Single changes to a minibinder against desulfoferrodoxin

The starting design was a 66-residue minibinder with no settled position on its target, desulfoferrodoxin. Every structure and every verdict on binding here came from prediction, and none was measured.

Target sequence: MATEQQGVYKCDTCGNIVEVLHSGAAALVCCGKPMRQLKENTTDAAQEKHVPVIEVTAEGVKVSVGSVAHPMTEEHYIEWIELIADNKSYRQFLKPGQAPEAFFCCIKAAKITAREYCNLHGLWKAEA

Starting binder sequence: GRAAVLTLLDRRGRPVHTLIAYSARVMERYARRVAARRPDIDPRDLERALREMREGRRRVRIRLRR

The predicted pose of the binder on its target:
């Protein structure tokens, strides 16, 4: 199975998560099995806590997860927020106890995609 | 896309703040929280914009009073 650039893949055995920088024709294999591609917005979970909300201002872009704040406990939290702005990508890793949000300064872009990964409910995105 | 977009415009019509949410219902909640901290948003303009979103508009604009 060909990979997709910026596709996020997970091994269900060991938990490794990777993001593909350059697509290839073959499947990614980890622990003897093809890695599973995480598809955005496909997990049956509360959309208001997972779909990012994006605010664009002169100072930059704020991403909040979500319109209702997602839990940030040791067992259930947003591990990272990614901003894809035209041909650049940015990532803020988060820890339990932090607010489920990120600010990316000085962004000028025609197209913006925000993604976030929840350790229990997978990958979610919003586009602007 | 299915995103709801609310853009705040300055007096000259230039965008100064854009909110993006995945639905009109989510936009109503989030926009009301933002507006509570922004006296330059006329509440009547906010309610009109949110009503237009409920009626199917994906993109709405509010001109700031300042």
């Amino acid at each position: 199975m060909a990979t997709e650039q910026q596709g996020v893949y997970k091994c269900d055995t060991c938990g490794n998560i990777v993001e593909v920088l350059h697509s290839g024709a073959a499947a990614l294999v980890c622990c003897g099995k093809p890695m599973r591609q995480l598809k955005e917005n496909t997990t049956d979970a509360a959309q208001e806590k997972h779909v990012p909300v994006i605010e664009v201002t002169a100072e930059g872009v704020k991403v909040s997860v979500g319109s209702v704040a997602h839990p940030m406990t040791e067992e259930h939290y947003i591990e990272w927020i990614e901003l894809i702005a035209d041909n650049k990508s940015y990532r803020q890793f988060l820890k339990p106890g932090q607010a489920p949000e990120a600010f990316f300064c000085c962004i000028k872009a025609a197209k913006i995609t925000a993604r976030e990964y929840c350790n229990l409910h997978g990958l979610w995105k919003a586009e602007a | 896309g299915r995103a709801a977009v609310l853009t705040l415009l300055d007096r000259r019509g230039r965008p100064v703040h854009t909110l993006i949410a995945y639905s009109a219902r989510v936009m109503e909640r989030y926009a009301r929280r933002v507006a509570a901290r922004r006296p330059d948003i006329d509440p009547r303009d906010l309610e009109r914009a949110l009503r237009e979103m409920r009626e199917g508009r994906r993109r709405v604009r509010i001109r700031l009073r300042r």

Each design made one change to the running best, which at the outset was the starting design. The first was I20F, in the binder's second strand, where I20 had no contacts that could be assigned. The change was expected to hurt and was dropped. The binder still lacked a reliable placement, so no contact explained the result.

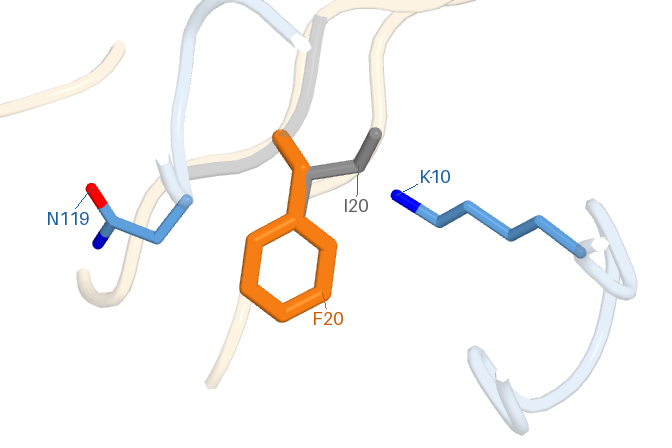
I20F near target K10 and N119, with the old binder laid onto the new pose, the old side chain in gray, the new one in orange and target residues in blue. These views use one predicted model apiece and draw its polar contacts as dashes; a bond that most other predictions lack is treated as absent in the text.

L19N put a polar amide in place of the neighbouring leucine, whose partners were likewise unknown. It too was expected to hurt, and L19 stayed. No clear pose emerged, though asparagine's poor fit to strands may have played a part.

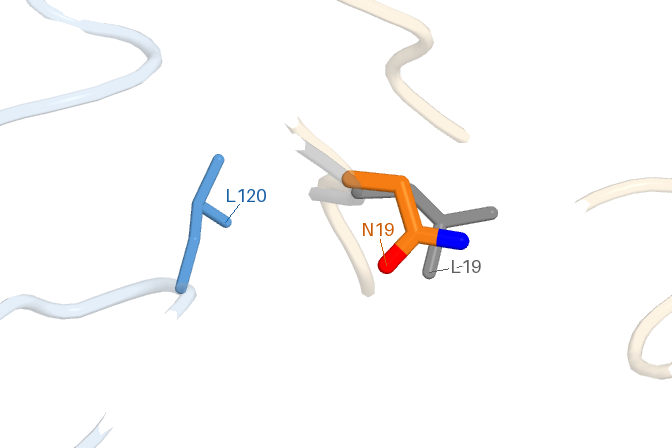
L19N near target L120, with the old binder laid onto the new pose.

Y22F removed the hydroxyl from a tyrosine in the loop after that strand, again a residue without assignable contacts. This change was expected to help, and the design became the running best. The binder now took a defined position, with F22 against target Q47, E48 and V51 and its second strand paired with the target strand carrying I54 and V56. A plain ring probably suited V51 and the carbon parts of the polar side chains beside it.

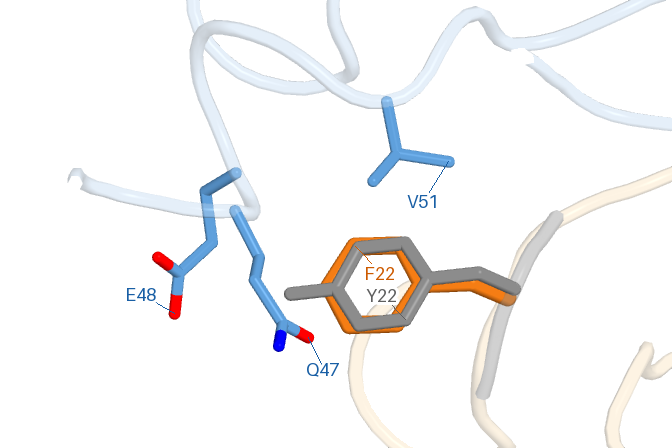
Y22F with target Q47, E48 and V51.

In the binder's paired strand, I20 made a backbone hydrogen bond with target I54 and rested its side chain on I54 and A128. I20L, which only moved a branch in that side chain, was expected to hurt badly and was discarded. The complex could no longer be placed with confidence. Isoleucine branches at its beta carbon, which favors an extended strand, and leucine may have lost both that bias and the fit.

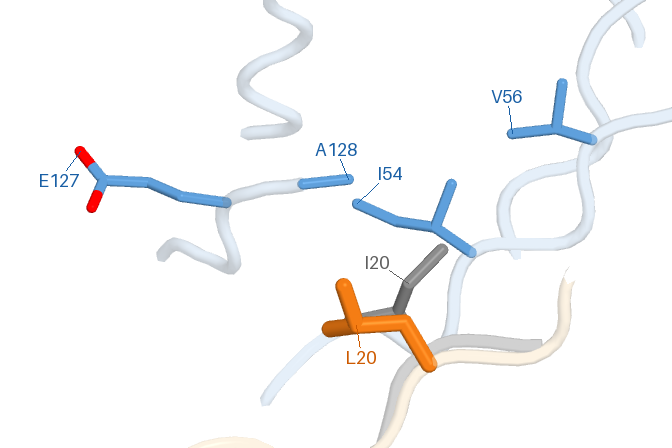
I20L laid onto the earlier pose, with target I54, V56, E127 and A128.

I20A cut the same side chain, with its contacts to target I54 and A128, down to a methyl group. It was expected to hurt, though less than leucine, and I20 was retained. The pose again became uncertain. Together the two changes suggested that the position needed isoleucine's particular shape as well as its nonpolar character.

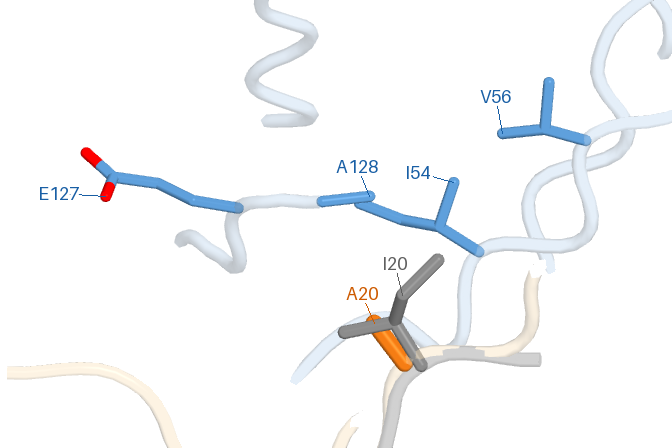
I20A with target I54, V56, E127 and A128.

Binder L19 lay against target E55, and L19H offered that glutamate a polar ring. The prediction was that this would hurt a great deal, so the leucine remained. With no dependable pose, there was no evidence of a histidine bond to E55. Leucine may have served by covering the glutamate's carbon stem or by supporting the binder's own fold.

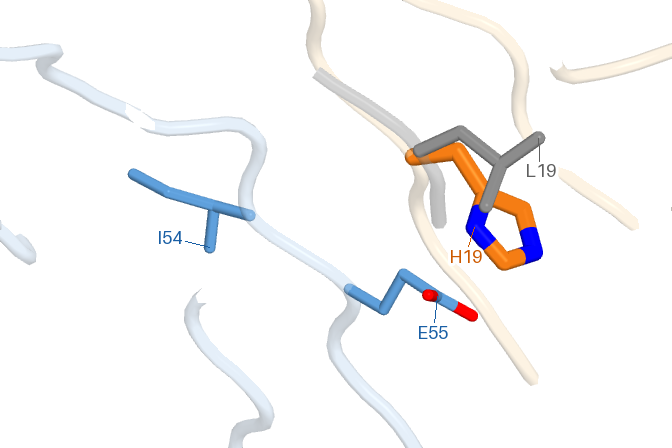
L19H laid onto the earlier pose, beside target I54 and E55.

F22P replaced the binder loop's aromatic ring, which touched target Q47, E48 and V51, with proline. It was expected to hurt severely and was not kept. The binder lost its defined position, plausibly because proline could not cover the same surface and also restricted the loop's backbone.

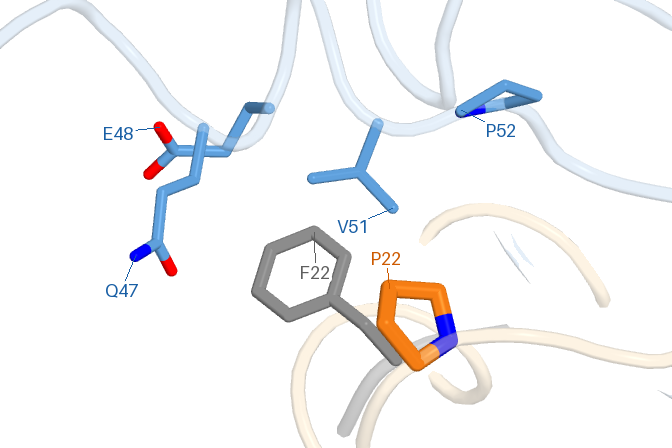
F22P with target Q47, E48, V51 and P52.

L19F tried a larger nonpolar group where the binder's leucine met target E55. This was expected to hurt, and the running best stood. The model offered no trustworthy placement, but the result hinted that hydrophobicity alone was not enough and that a flexible aliphatic chain fitted better than a ring.

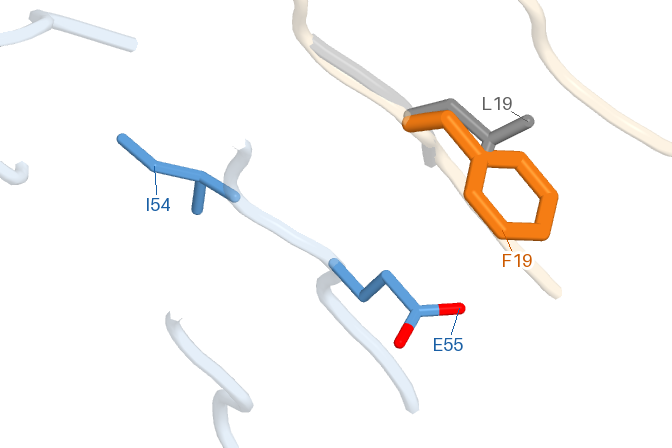
L19F beside target I54 and E55.

In the binder's first helix, V34 only grazed target E55. Shortening it with V34A was expected to hurt, and valine was kept. The pose became unreliable, which so faint a contact did not explain. The valine may have helped hold the helix against the rest of the binder.

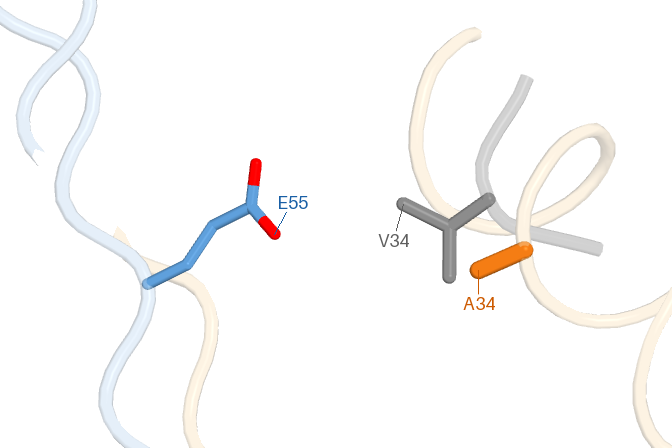
V34A near target E55.

T18Y put a bulky ring on a binder strand residue whose backbone was hydrogen bonded to that of target V56. The change was expected to hurt greatly and was set aside. No firm pose remained. Since tyrosine can make the same backbone bond, its bulk was a possible cause.

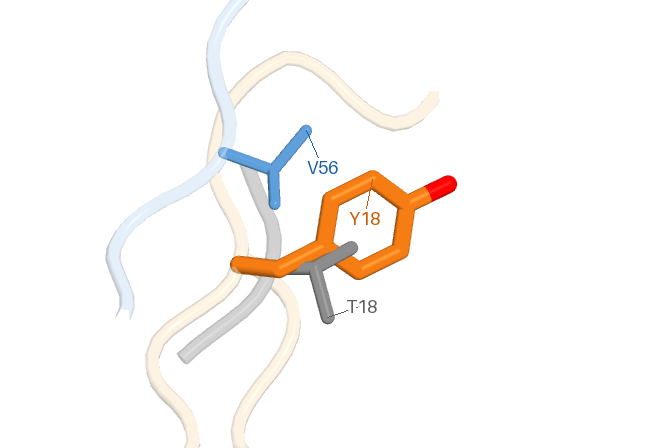
T18Y beside target V56.

R37K swapped one positive side chain for another in the binder's first helix, where R37 had no consistent contact with the target. It was expected to make little difference, and R37 stayed. The lysine found no lasting partner either, as would fit a position outside the interface.

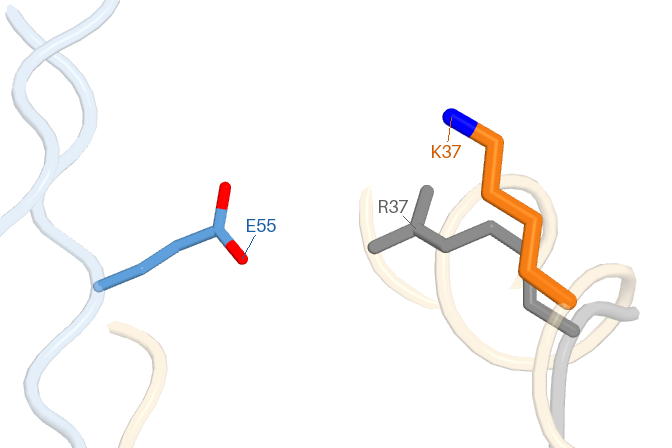
R37K with target E55.

T18P placed proline at the binder position that paired with the backbone of target V56. It was expected to hurt heavily, so threonine was retained. The binder no longer docked in a definite way. Proline has no amide hydrogen to donate and distorts strands, so it probably disrupted the pairing.

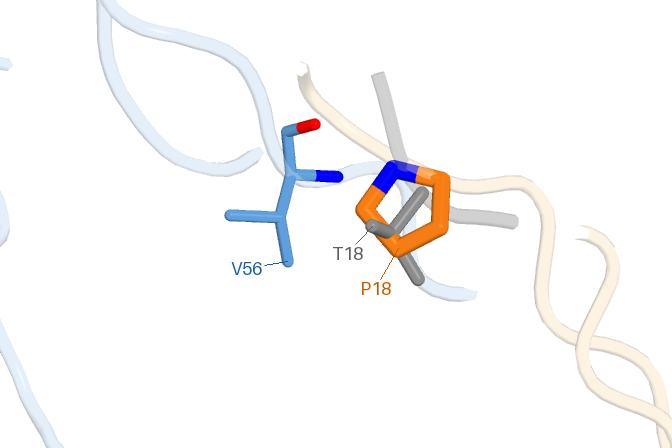
T18P laid onto the earlier pose, beside target V56.

Y30, in the binder's first helix, leaned on target V53 and E55 and hydrogen bonded to E55 and S64. Y30R was expected to hurt a great deal and was rejected. Although arginine might in principle have paired with the glutamate, no credible pose resulted. A long charged chain was probably a poor cover for the nonpolar V53.

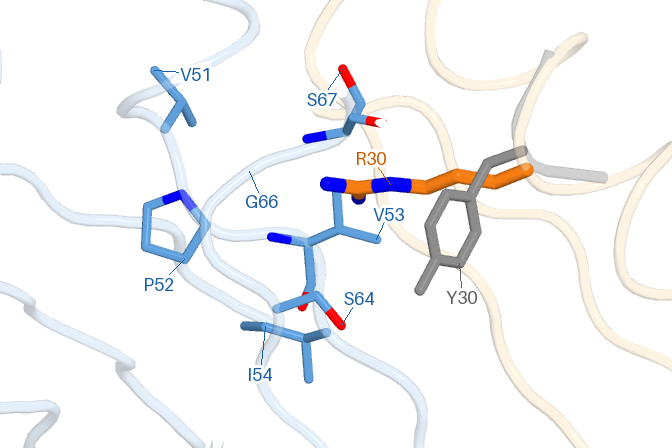
Y30R laid onto the earlier pose, among target V51, P52, V53, I54, S64, G66 and S67.

A turn earlier in that helix, binder V26 touched target S67, and V26D replaced it with a short acidic residue. The change was expected to help greatly, and it joined Y22F in the running best. D26 kept the contact with S67 and added a hydrogen bond to it. Elsewhere, binder A21 met target V53 and binder R29 met target E48 and S67, while binder L19 lost touch with E55. The carboxylate likely gave this polar target loop a partner that valine could not be, although the shifts around it may also have counted.

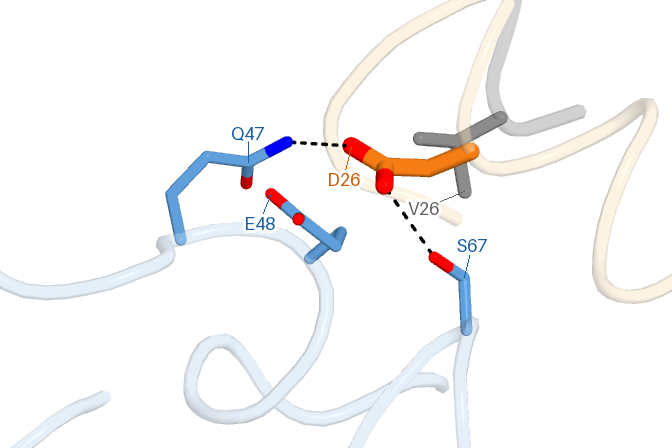
V26D with target Q47, E48 and S67.

F22Y restored the hydroxyl to the binder's loop ring, which now sat against target Q47 and V51. The reversal was expected to hurt sharply, and F22 was kept. Tyrosine touched the same residues, so the contacts alone did not account for the gap. Its hydroxyl may have been partly buried without a partner, which would also fit the earlier gain from removing it.

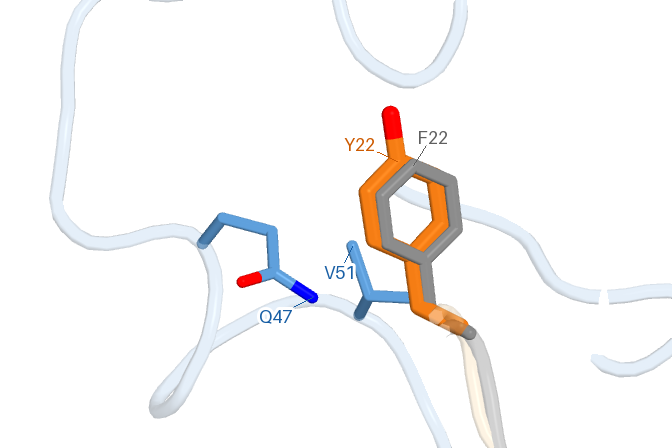
F22Y with target Q47 and V51.

R29M removed the charge from a long side chain on the binder's first helix that lay along target E48 and S67. It was expected neither to help nor to hurt, and was not carried forward. Methionine kept those contacts and also reached target V68. This suggested that length mattered more here than positive charge, despite the nearby glutamate.

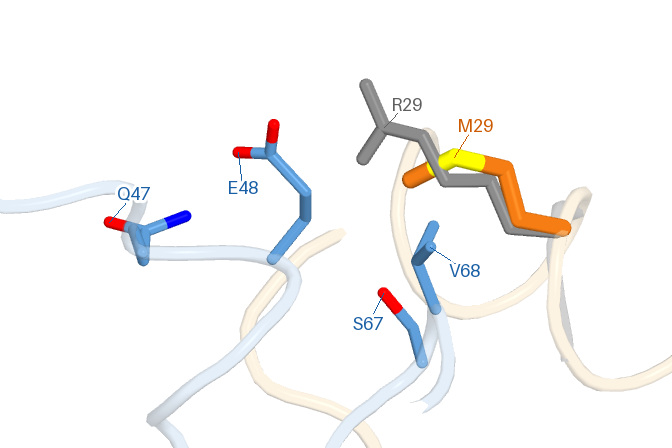
R29M with target Q47, E48, S67 and V68.

Binder Y30 by now touched target V53, E55, S64 and S67, with hydrogen bonds to E55 and S64. Y30V exchanged it for a small nonpolar residue. This was expected to help, and the design became the running best. V30 touched V53 and S67 and gave up the tyrosine's hydrogen bonds. Binder L19 regained target E55, and binder R29 formed a hydrogen bond to S67. Lost were the contacts of binder A21 with V53 and of R29 with E48, along with a hydrogen bond from binder R33 to the backbone of target G66. The smaller side chain may have let the helix settle better while still giving V53 the nonpolar cover that arginine probably could not.

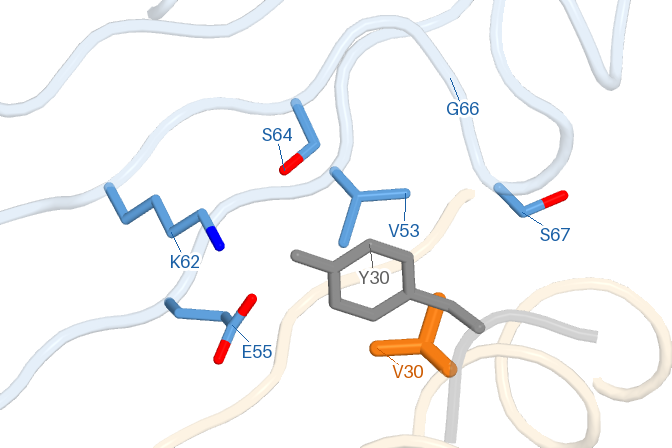
Y30V with target V53, E55, K62, S64, G66 and S67.

T18A trimmed the binder threonine whose backbone paired with target V56. The change was expected to hurt and was not adopted. Alanine kept the backbone hydrogen bond, so no lost contact explained the outcome. Threonine's beta branch may have steadied the strand in a way that alanine, tyrosine and proline did not.

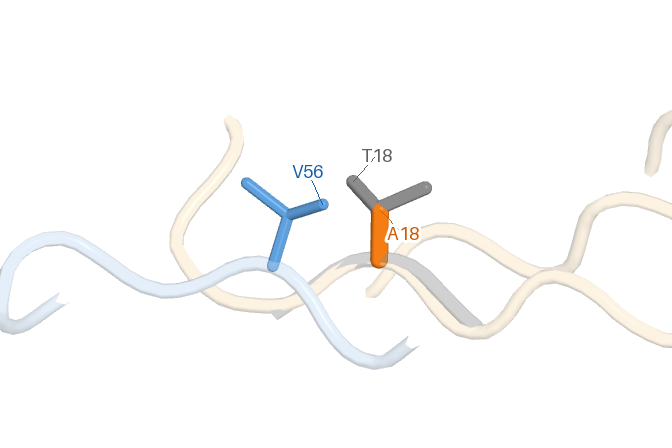
T18A beside target V56.

The best design overall carried Y22F, V26D and Y30V. Together these changes were expected to help greatly relative to the start, and the interface was predicted with confidence.

Final binder sequence: GRAAVLTLLDRRGRPVHTLIAFSARDMERVARRVAARRPDIDPRDLERALREMREGRRRVRIRLRR

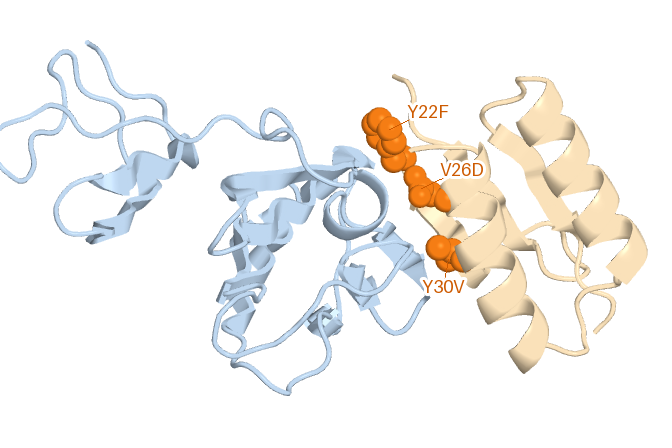
The whole final complex, with the target in pale blue, the binder in pale orange and the side chains changed by Y22F, V26D and Y30V as orange spheres.

The predictions favored a binder strand paired backbone to backbone with target I54 and V56. They preferred beta-branched residues at the pairing positions, with T18 opposite V56 and I20 against I54 and A128, and a leucine between them beside target E55. Binder H17 also hydrogen bonded to E55 and touched T57, though it was never varied. In the following loop, they favored phenylalanine at position 22 against target Q47 and V51.

On the binder's helix, the predictions favored a short hydrogen bond acceptor, D26, facing target S67, and a small nonpolar residue, V30, over target V53. Position 29 accepted either arginine or methionine along the S67 loop when tested, and the unvaried R33 bonded to the backbone of S67. The changes to avoid were proline, tyrosine or alanine at 18, rings or polar groups at 19, a reshaped or shortened side chain at 20, tyrosine or proline at 22, arginine at 30 and alanine at 34.